# Side-chain swaps in a minibinder against flagellar FliJ

The target is the flagellar FliJ protein.

Target sequence: MSTTQSLQVLLDRETDERDGLLAALQQAQMRAQAARAQTEQLIAYRDDYHRRWSGQFRTQATMDILRCYQDFSQRLEEAIAQQTRVATHAETQVQRAREALTAQEIRVASVRKLIERRIAEQQRAAERRDQKQTDEAAQRAAWRPTPA

Starting binder sequence: MSRRRRRRRRRREVRESLERQQERQLDFLEDLFEDPLEPFEEVIDRGDDDDGDRDRTRRLYRELKRDFREFLRILRRRQRQQIRYVLDELDER

Structure prediction before any mutation:
């Protein structure tokens, strides 16, 4: 197997890995988007809950009713806090996936550049061999007498 | 493996991953509120009571529970719509 063939095999492998990391980034982005949407929906529900139940509070506020309202409100705040942590974690995973993809893209570009250099070296070597053969043929032609 | 077959496999894997994530989140929310009677039963049972106040509190609690269950139903519907939107965007790439 030639060195150029070995580099091509490496490029194929590194490109396959890059494609996998791109898929991982897309998946992380989708998870983060879903987590953000859920956080927004919980916040909207909390705001609507307070709006709807404030009237019940004014007309039916015993200590037991107040405690039920406050306990449910506290549970909503706990859910929002937990979902916010989920969303923050998902955004961190997006950043990590982006960094991994960038590193792999650099690796792919580096291998591609090595192949380009090797091909250019091979072309220059072939041109030198062709020039030498042409020069040797011209010397032999100059040595031979011209036919009548 | 063909490019079309690889895309369908990836789409299915993404869909399943998002569904699992969102189902875990729904399960967490349901568990946070699944036995709403235990915390509120302590409040209701401790109430210094005539029968009217306890009955009103229990009705309000049932209304809150019904309301939260309706919210979870709406949330599940929106999650399905979000997954469809995300998968459509993935197909465009």
């Amino acid at each position: 197997m030639s060195t150029t063939q070995s580099l091509q095999v490496l490029l194929d492998r590194e490109t396959d890995e890059r494609d996998g990391l791109l898929a991982a980034l897309q998946q992380a982005q989708m998870r983060a988007q879903a987590a953000r949407a859920q956080t927004e929906q919980l916040i909207a529900y909390r705001d609507d809950y307070h709006r709807r139940w404030s009237g019940q509070f004014r007309t039916q506020a015993t200590m037991d009713i107040l405690r039920c309202y406050q306990d449910f409100s506290q549970r909503l705040e706990e859910a929002i806090a937990q979902q916010t942590r989920v969303a923050t974690h998902a955004e961190t995973q997006v950043q990590r996936a982006r960094e991994a993809l960038t590193a792999q893209e650099i690796r792919v570009a580096s291998v591609r550049k090595l192949i380009e250099r090797r091909i250019a070296e091979q072309q220059r070597a072939a041109e030198r061999r062709d020039q030498k053969q042409t020069d040797e043929a011209a010397q032999r032609a100059a040595w031979r007498p011209t036919p009548a | 493996m063909s490019r079309r077959r690889r895309r369908r496999r990836r789409r299915r894997e993404v869909r399943e991953s998002l569904e699992r994530q969102q189902e875990r989140q729904l399960d967490f929310l349901e568990d946070l509120f699944e036995d709403p009677l235990e915390p509120f039963e302590e409040v209701i049972d401790r109430g210094d009571d005539d029968d009217g106040d306890r009955d009103r509190t229990r009705r309000l609690y049932r209304e809150l529970k019904r309301d939260f269950r309706e919210f979870l139903r709406i949330l599940r519907r929106r999650q399905r719509q979000q997954i469809r939107y995300v998968l459509d965007e993935l197909d465009e790439r």

All structures and binding effects described here come from computation, not measurement.

## Round 1: F71I

If F71I is introduced, the predicted verdict for binding is severe impairment. In the binder's second helix, F71 rests against target Q41, L42 and Y45. The variant cannot be placed reliably, so its contacts are unknown, but a short, branched isoleucine probably cannot cover the same surface as the ring.

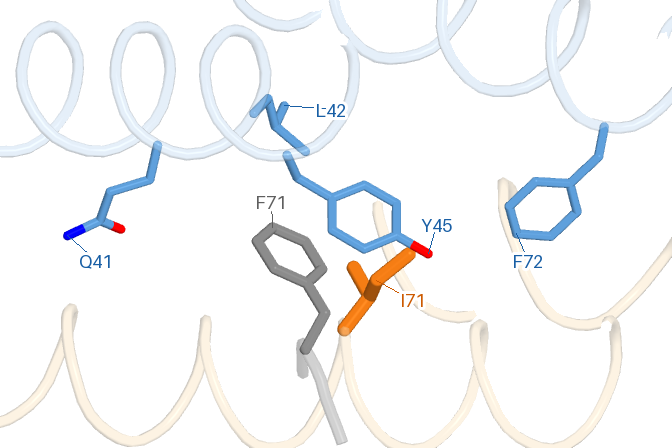
F71I, overlaid on the earlier pose, with the old side chain gray, the new one orange and target Q41, L42, Y45 and F72 blue. Each close-up shows one of several predicted models, with close polar atoms joined by dashes; some don't hold up in repeat predictions, and the text doesn't count them.

## Round 2: R56E

With R56E, modelled binding stays put. Binder R56, in the second helix, only grazes target loop residues Q60 and T62, while glutamate settles against Q60. Charge seems to matter little here, and the swap is not kept.

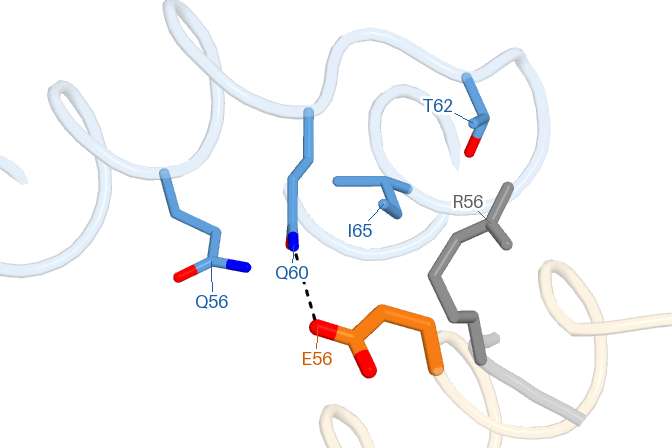
R56E beside target Q56, Q60, T62 and I65.

## Round 3: L32F

Should L32F be made, recognition of the target is expected to deteriorate. In the binder's first helix, L32 meets target A79, and phenylalanine also reaches R75 and E78. Other contacts form too, but binder L18 leaves target R31 and binder F68 leaves target F72, suggesting that the extra bulk shifts the fit.

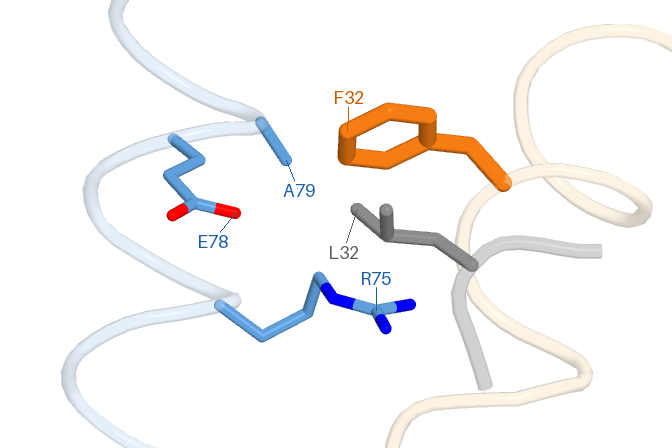
L32F beside target R75, E78 and A79.

## Round 4: L64N/L75F/L90I

The predicted affinity of L64N/L75F/L90I, set against the working design, comes out behind. Along the binder's second helix, L64 contacts target Y49 and W53, L75 contacts target Q41, and L90 contacts target M30. The variant has no dependable placement. Polar asparagine may suit the aromatic patch poorly, but no single swap can be blamed.

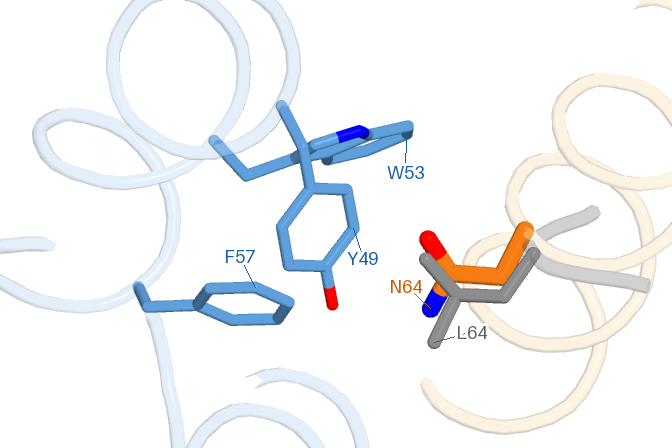
L64N beside target Y49, W53 and F57.

## Round 5: Q25Y

If Q25Y is introduced, the computed verdict is improvement. Binder Q25, in the first helix, touches and hydrogen-bonds to target Q38. Tyrosine stays against Q38, bonds to its backbone and extends to target L42 and Q83. A ring with a polar tip plausibly suits this mixed surface. Q25Y enters the working design.

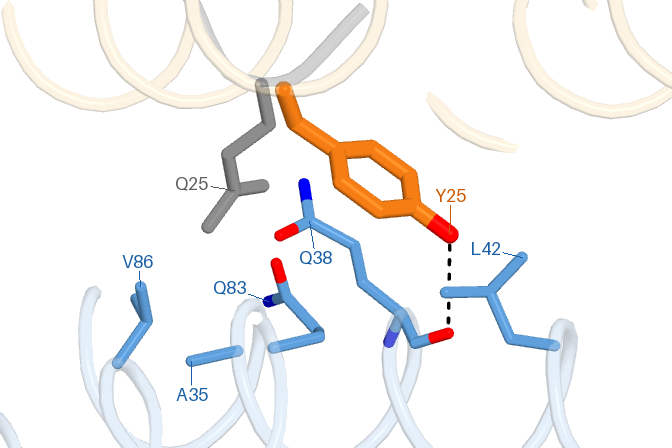
Q25Y among target A35, Q38, L42, Q83 and V86.

## Round 6: S17D

With S17D, predicted binding holds steady. The first-helix serine hydrogen-bonds to target R31, whereas aspartate forms a salt bridge with R31 and a hydrogen bond to target Q27. The cost of stripping water from the charge may offset these gains. Serine stays.

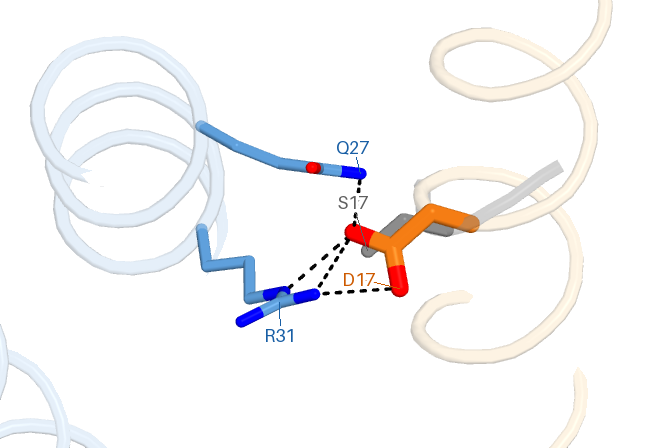
S17D beside target Q27 and R31.

## Round 7: Q22H/F33D/Y61F

Should Q22H/F33D/Y61F be made, recognition is predicted to deteriorate sharply. In the binder's first helix, F33 lies against target F72, R75 and L76, and Q22 skims target Q38. Binder Y61, in the second helix, has no lasting partner, and neither does any of the replacements. Losing the hydrophobic F33 contacts is the likeliest cause, although that swap is not tested alone.

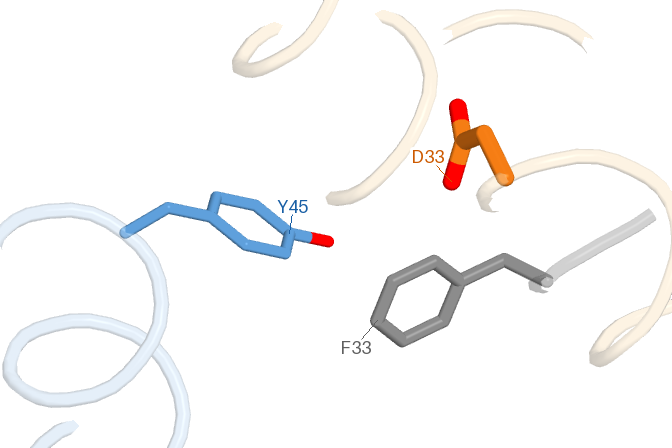
F33D with target Y45, the old binder overlaid on the new pose.

## Round 8: F71L

The computed affinity of F71L comes out far behind that of the working design. Binder F71 spans target L42 and Y45, but leucine holds only Y45, and binder D67 loses its hydrogen bond to that tyrosine. Together with F71I, this suggests that hydrophobicity is insufficient without the ring's size and flat shape.

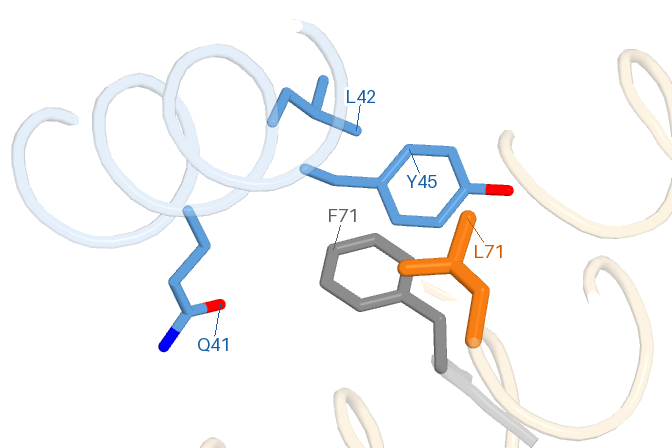
F71L beside target Q41, L42 and Y45.

## Round 9: L18E

If L18E is introduced, the predicted result is a large impairment. The first-helix leucine leans on target R31, and glutamate makes a salt bridge with it instead. Meanwhile, binder Q21 and Y25 lose their hydrogen bonds to the target backbone at R31 and Q38. Nonpolar contact with the arginine may seat the helix better than charge pairing does.

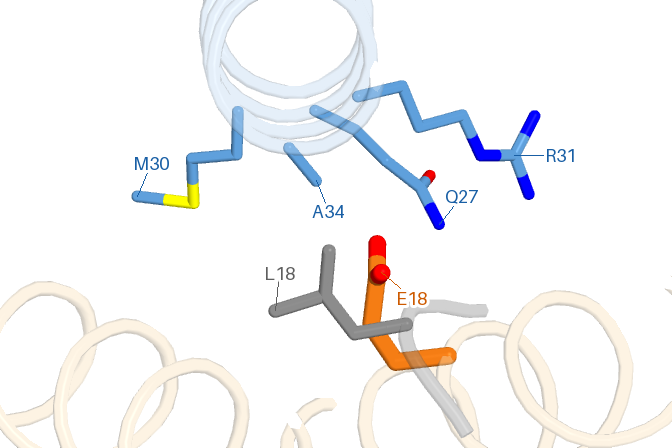
L18E among target Q27, M30, R31 and A34.

## Round 10: D53G

With D53G, modelled binding stays about level. Binder D53, early in the second helix, touches target T62, while glycine makes no persistent contact. The interaction appears dispensable, and the working design is unchanged.

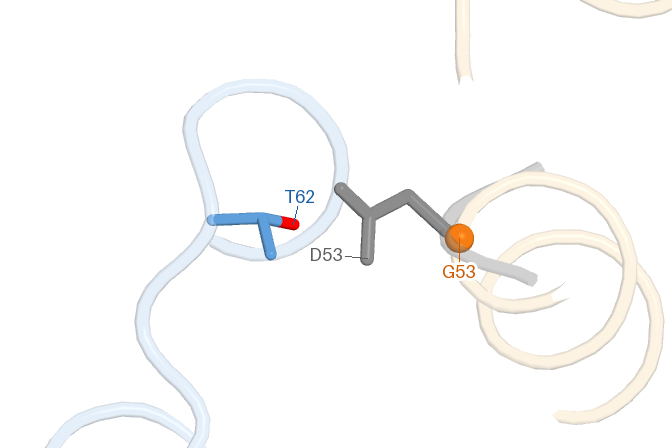
D53G beside target T62.

## Round 11: R56L

Should R56L be made, recognition is expected to continue essentially unaltered. Leucine rests on target Q60, where arginine brushes Q60, T62 and I65. As with R56E, the position seems tolerant, and arginine is retained.

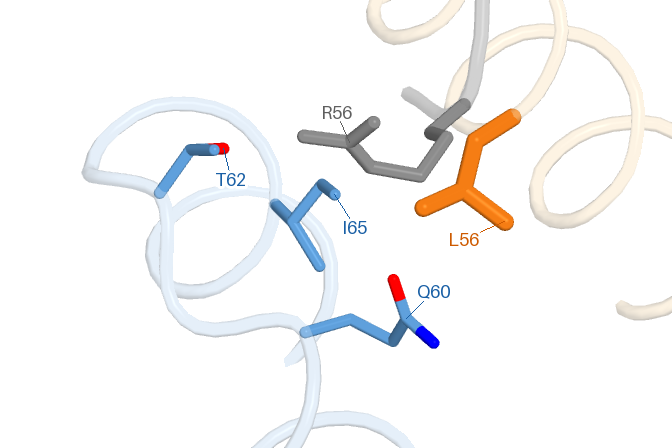
R56L beside target Q60, T62 and I65.

## Round 12: D67A

The predicted affinity of D67A falls behind that of the working design. In the binder's second helix, D67 hydrogen-bonds to target Y45 and forms a salt bridge with target R52. Alanine can do neither and scarcely reaches them, which probably explains the loss.

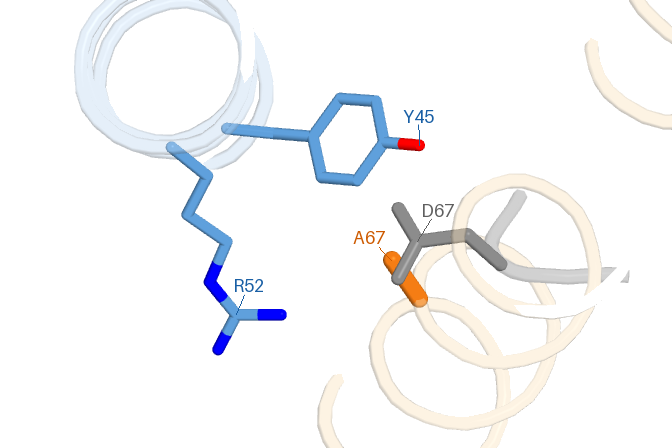
D67A beside target Y45 and R52.

## Round 13: R10Y

If R10Y is introduced, the modelled verdict is improvement. Binder R10, early in the first helix, contacts target A23. Tyrosine keeps that contact, adds target Q27, and hydrogen-bonds to target Q26 and the A23 backbone. Pairing ring contact with hydrogen bonding again seems useful, and R10Y is carried forward.

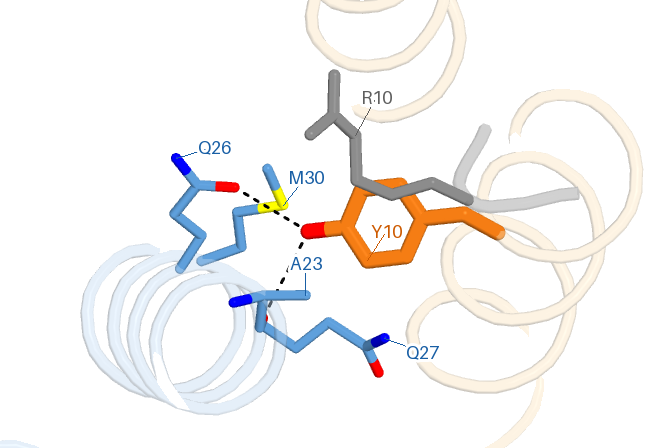
R10Y among target A23, Q26, Q27 and M30.

## Round 14: P36E/L60Y/V86S

With P36E/L60Y/V86S, predicted binding goes up. At the end of the binder's first helix, P36 touches target R75, whereas glutamate forms a salt bridge with it and meets target F72. In the second helix, binder L60 contacts target F57, while tyrosine nestles among target W53, F57, I65 and C68 and hydrogen-bonds to Y49. Binder position 86 meets target M30 either way. This round cannot apportion the credit, and all three swaps are kept.

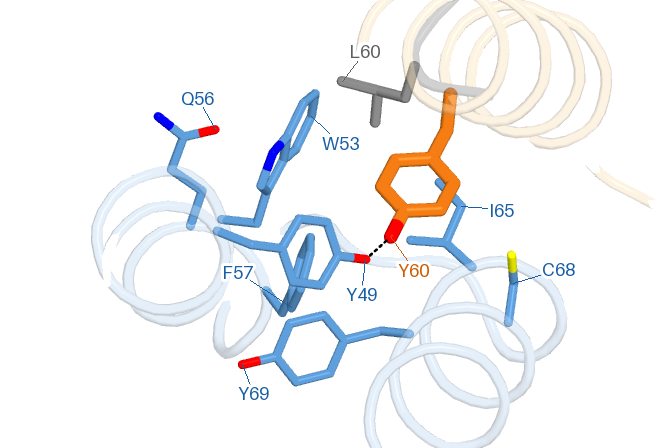
L60Y among target Y49, W53, Q56, F57, I65, C68 and Y69.

## Round 15: D53E

Should D53E be made, computed recognition remains much the same. Both acids touch target T62, so the extra length apparently offers nothing. Aspartate stays.

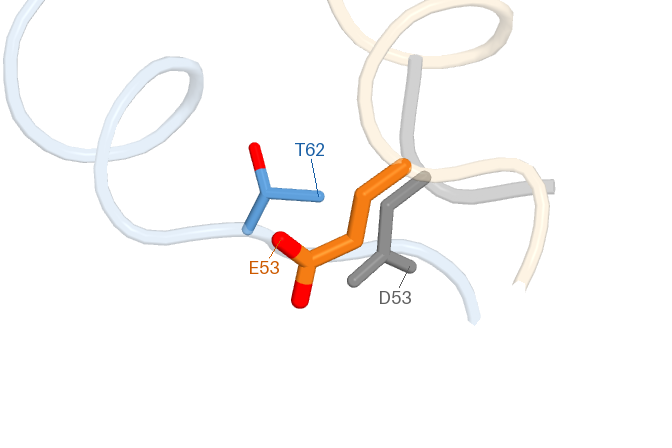
D53E beside target T62.

## Round 16: F71L

The predicted affinity of F71L, set against the updated working design, comes out far behind. Leucine again keeps target Y45 and loses L42, and now binder Y25 and L29 lose target L42 as well. The ring may organize the neighboring contacts, a role that gains elsewhere do not replace.

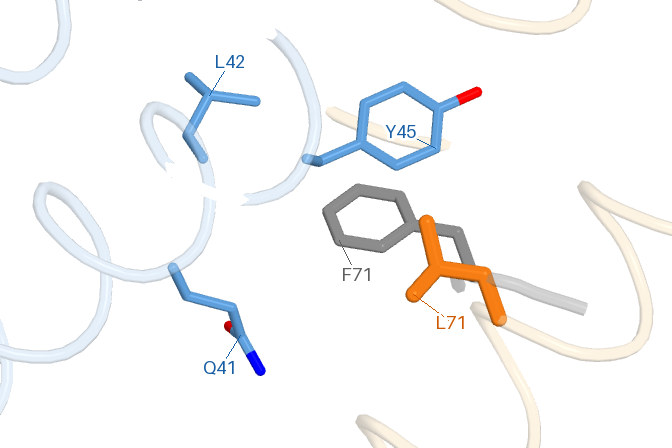
F71L beside target Q41, L42 and Y45.

## Round 17: S86V

If S86V is introduced, the predicted verdict is no appreciable change. Both side chains contact target M30, which binder V14 also regains. This reversal suggests that the gain in round 14 comes from P36E, L60Y or both. Serine is retained.

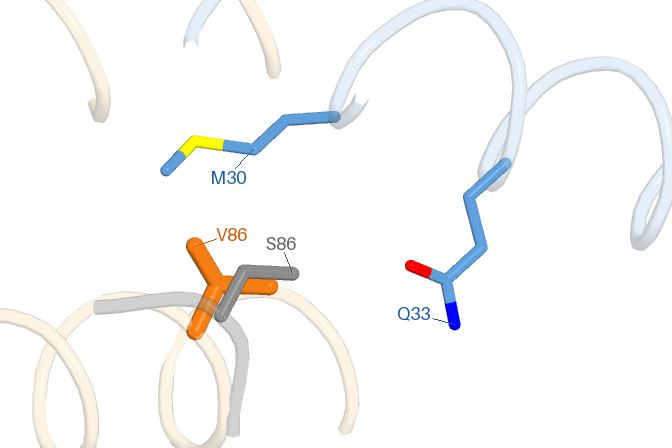
S86V beside target M30 and Q33.

## The final design and what FliJ wants

The best design carries R10Y/Q25Y/P36E/L60Y/V86S. It has a confidently modelled interface and is predicted to bind far better than the starting binder.

Final binder sequence: MSRRRRRRRYRREVRESLERQQERYLDFLEDLFEDELEPFEEVIDRGDDDDGDRDRTRRYYRELKRDFREFLRILRRRQRQQIRYSLDELDER

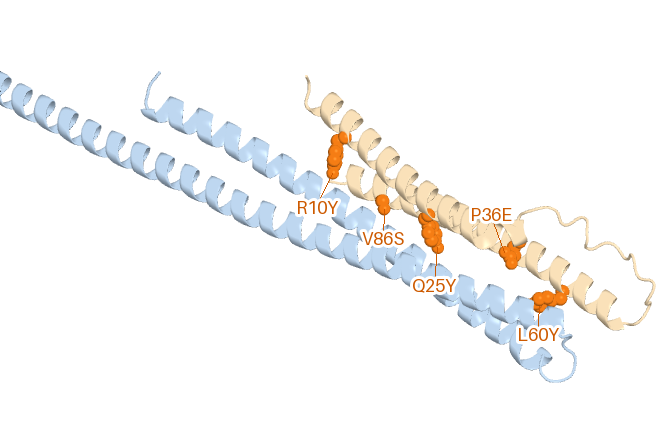
The final complex, with the target pale blue, the binder pale orange and side chains that differ from the start as orange spheres.

The predictions favor aromatic side chains along both binder helices. The clearest need is phenylalanine at 71, against target L42 and Y45. Tyrosines at binder positions 10 and 25 each help, apparently by covering more surface while hydrogen-bonding to the target backbone. Binder F33 near target F72, Y60 near target W53 and E36 opposite target R75 also look favorable, though their evidence comes only from combined swaps.

The predictions also favor aspartate at binder position 67, facing target Y45 and R52, and leucines at binder positions 18 and 32. Binder positions 53, 56 and 86 tolerate the alternatives tried, as does 17.

The swaps to avoid are aliphatic replacements at 71, a bulky ring at 32, removal of the acid at 67 and, probably, an acid at 33. A new salt bridge is no guarantee of better predicted binding: pairing an acid with target R31 brings nothing from binder position 17 and costs heavily from 18.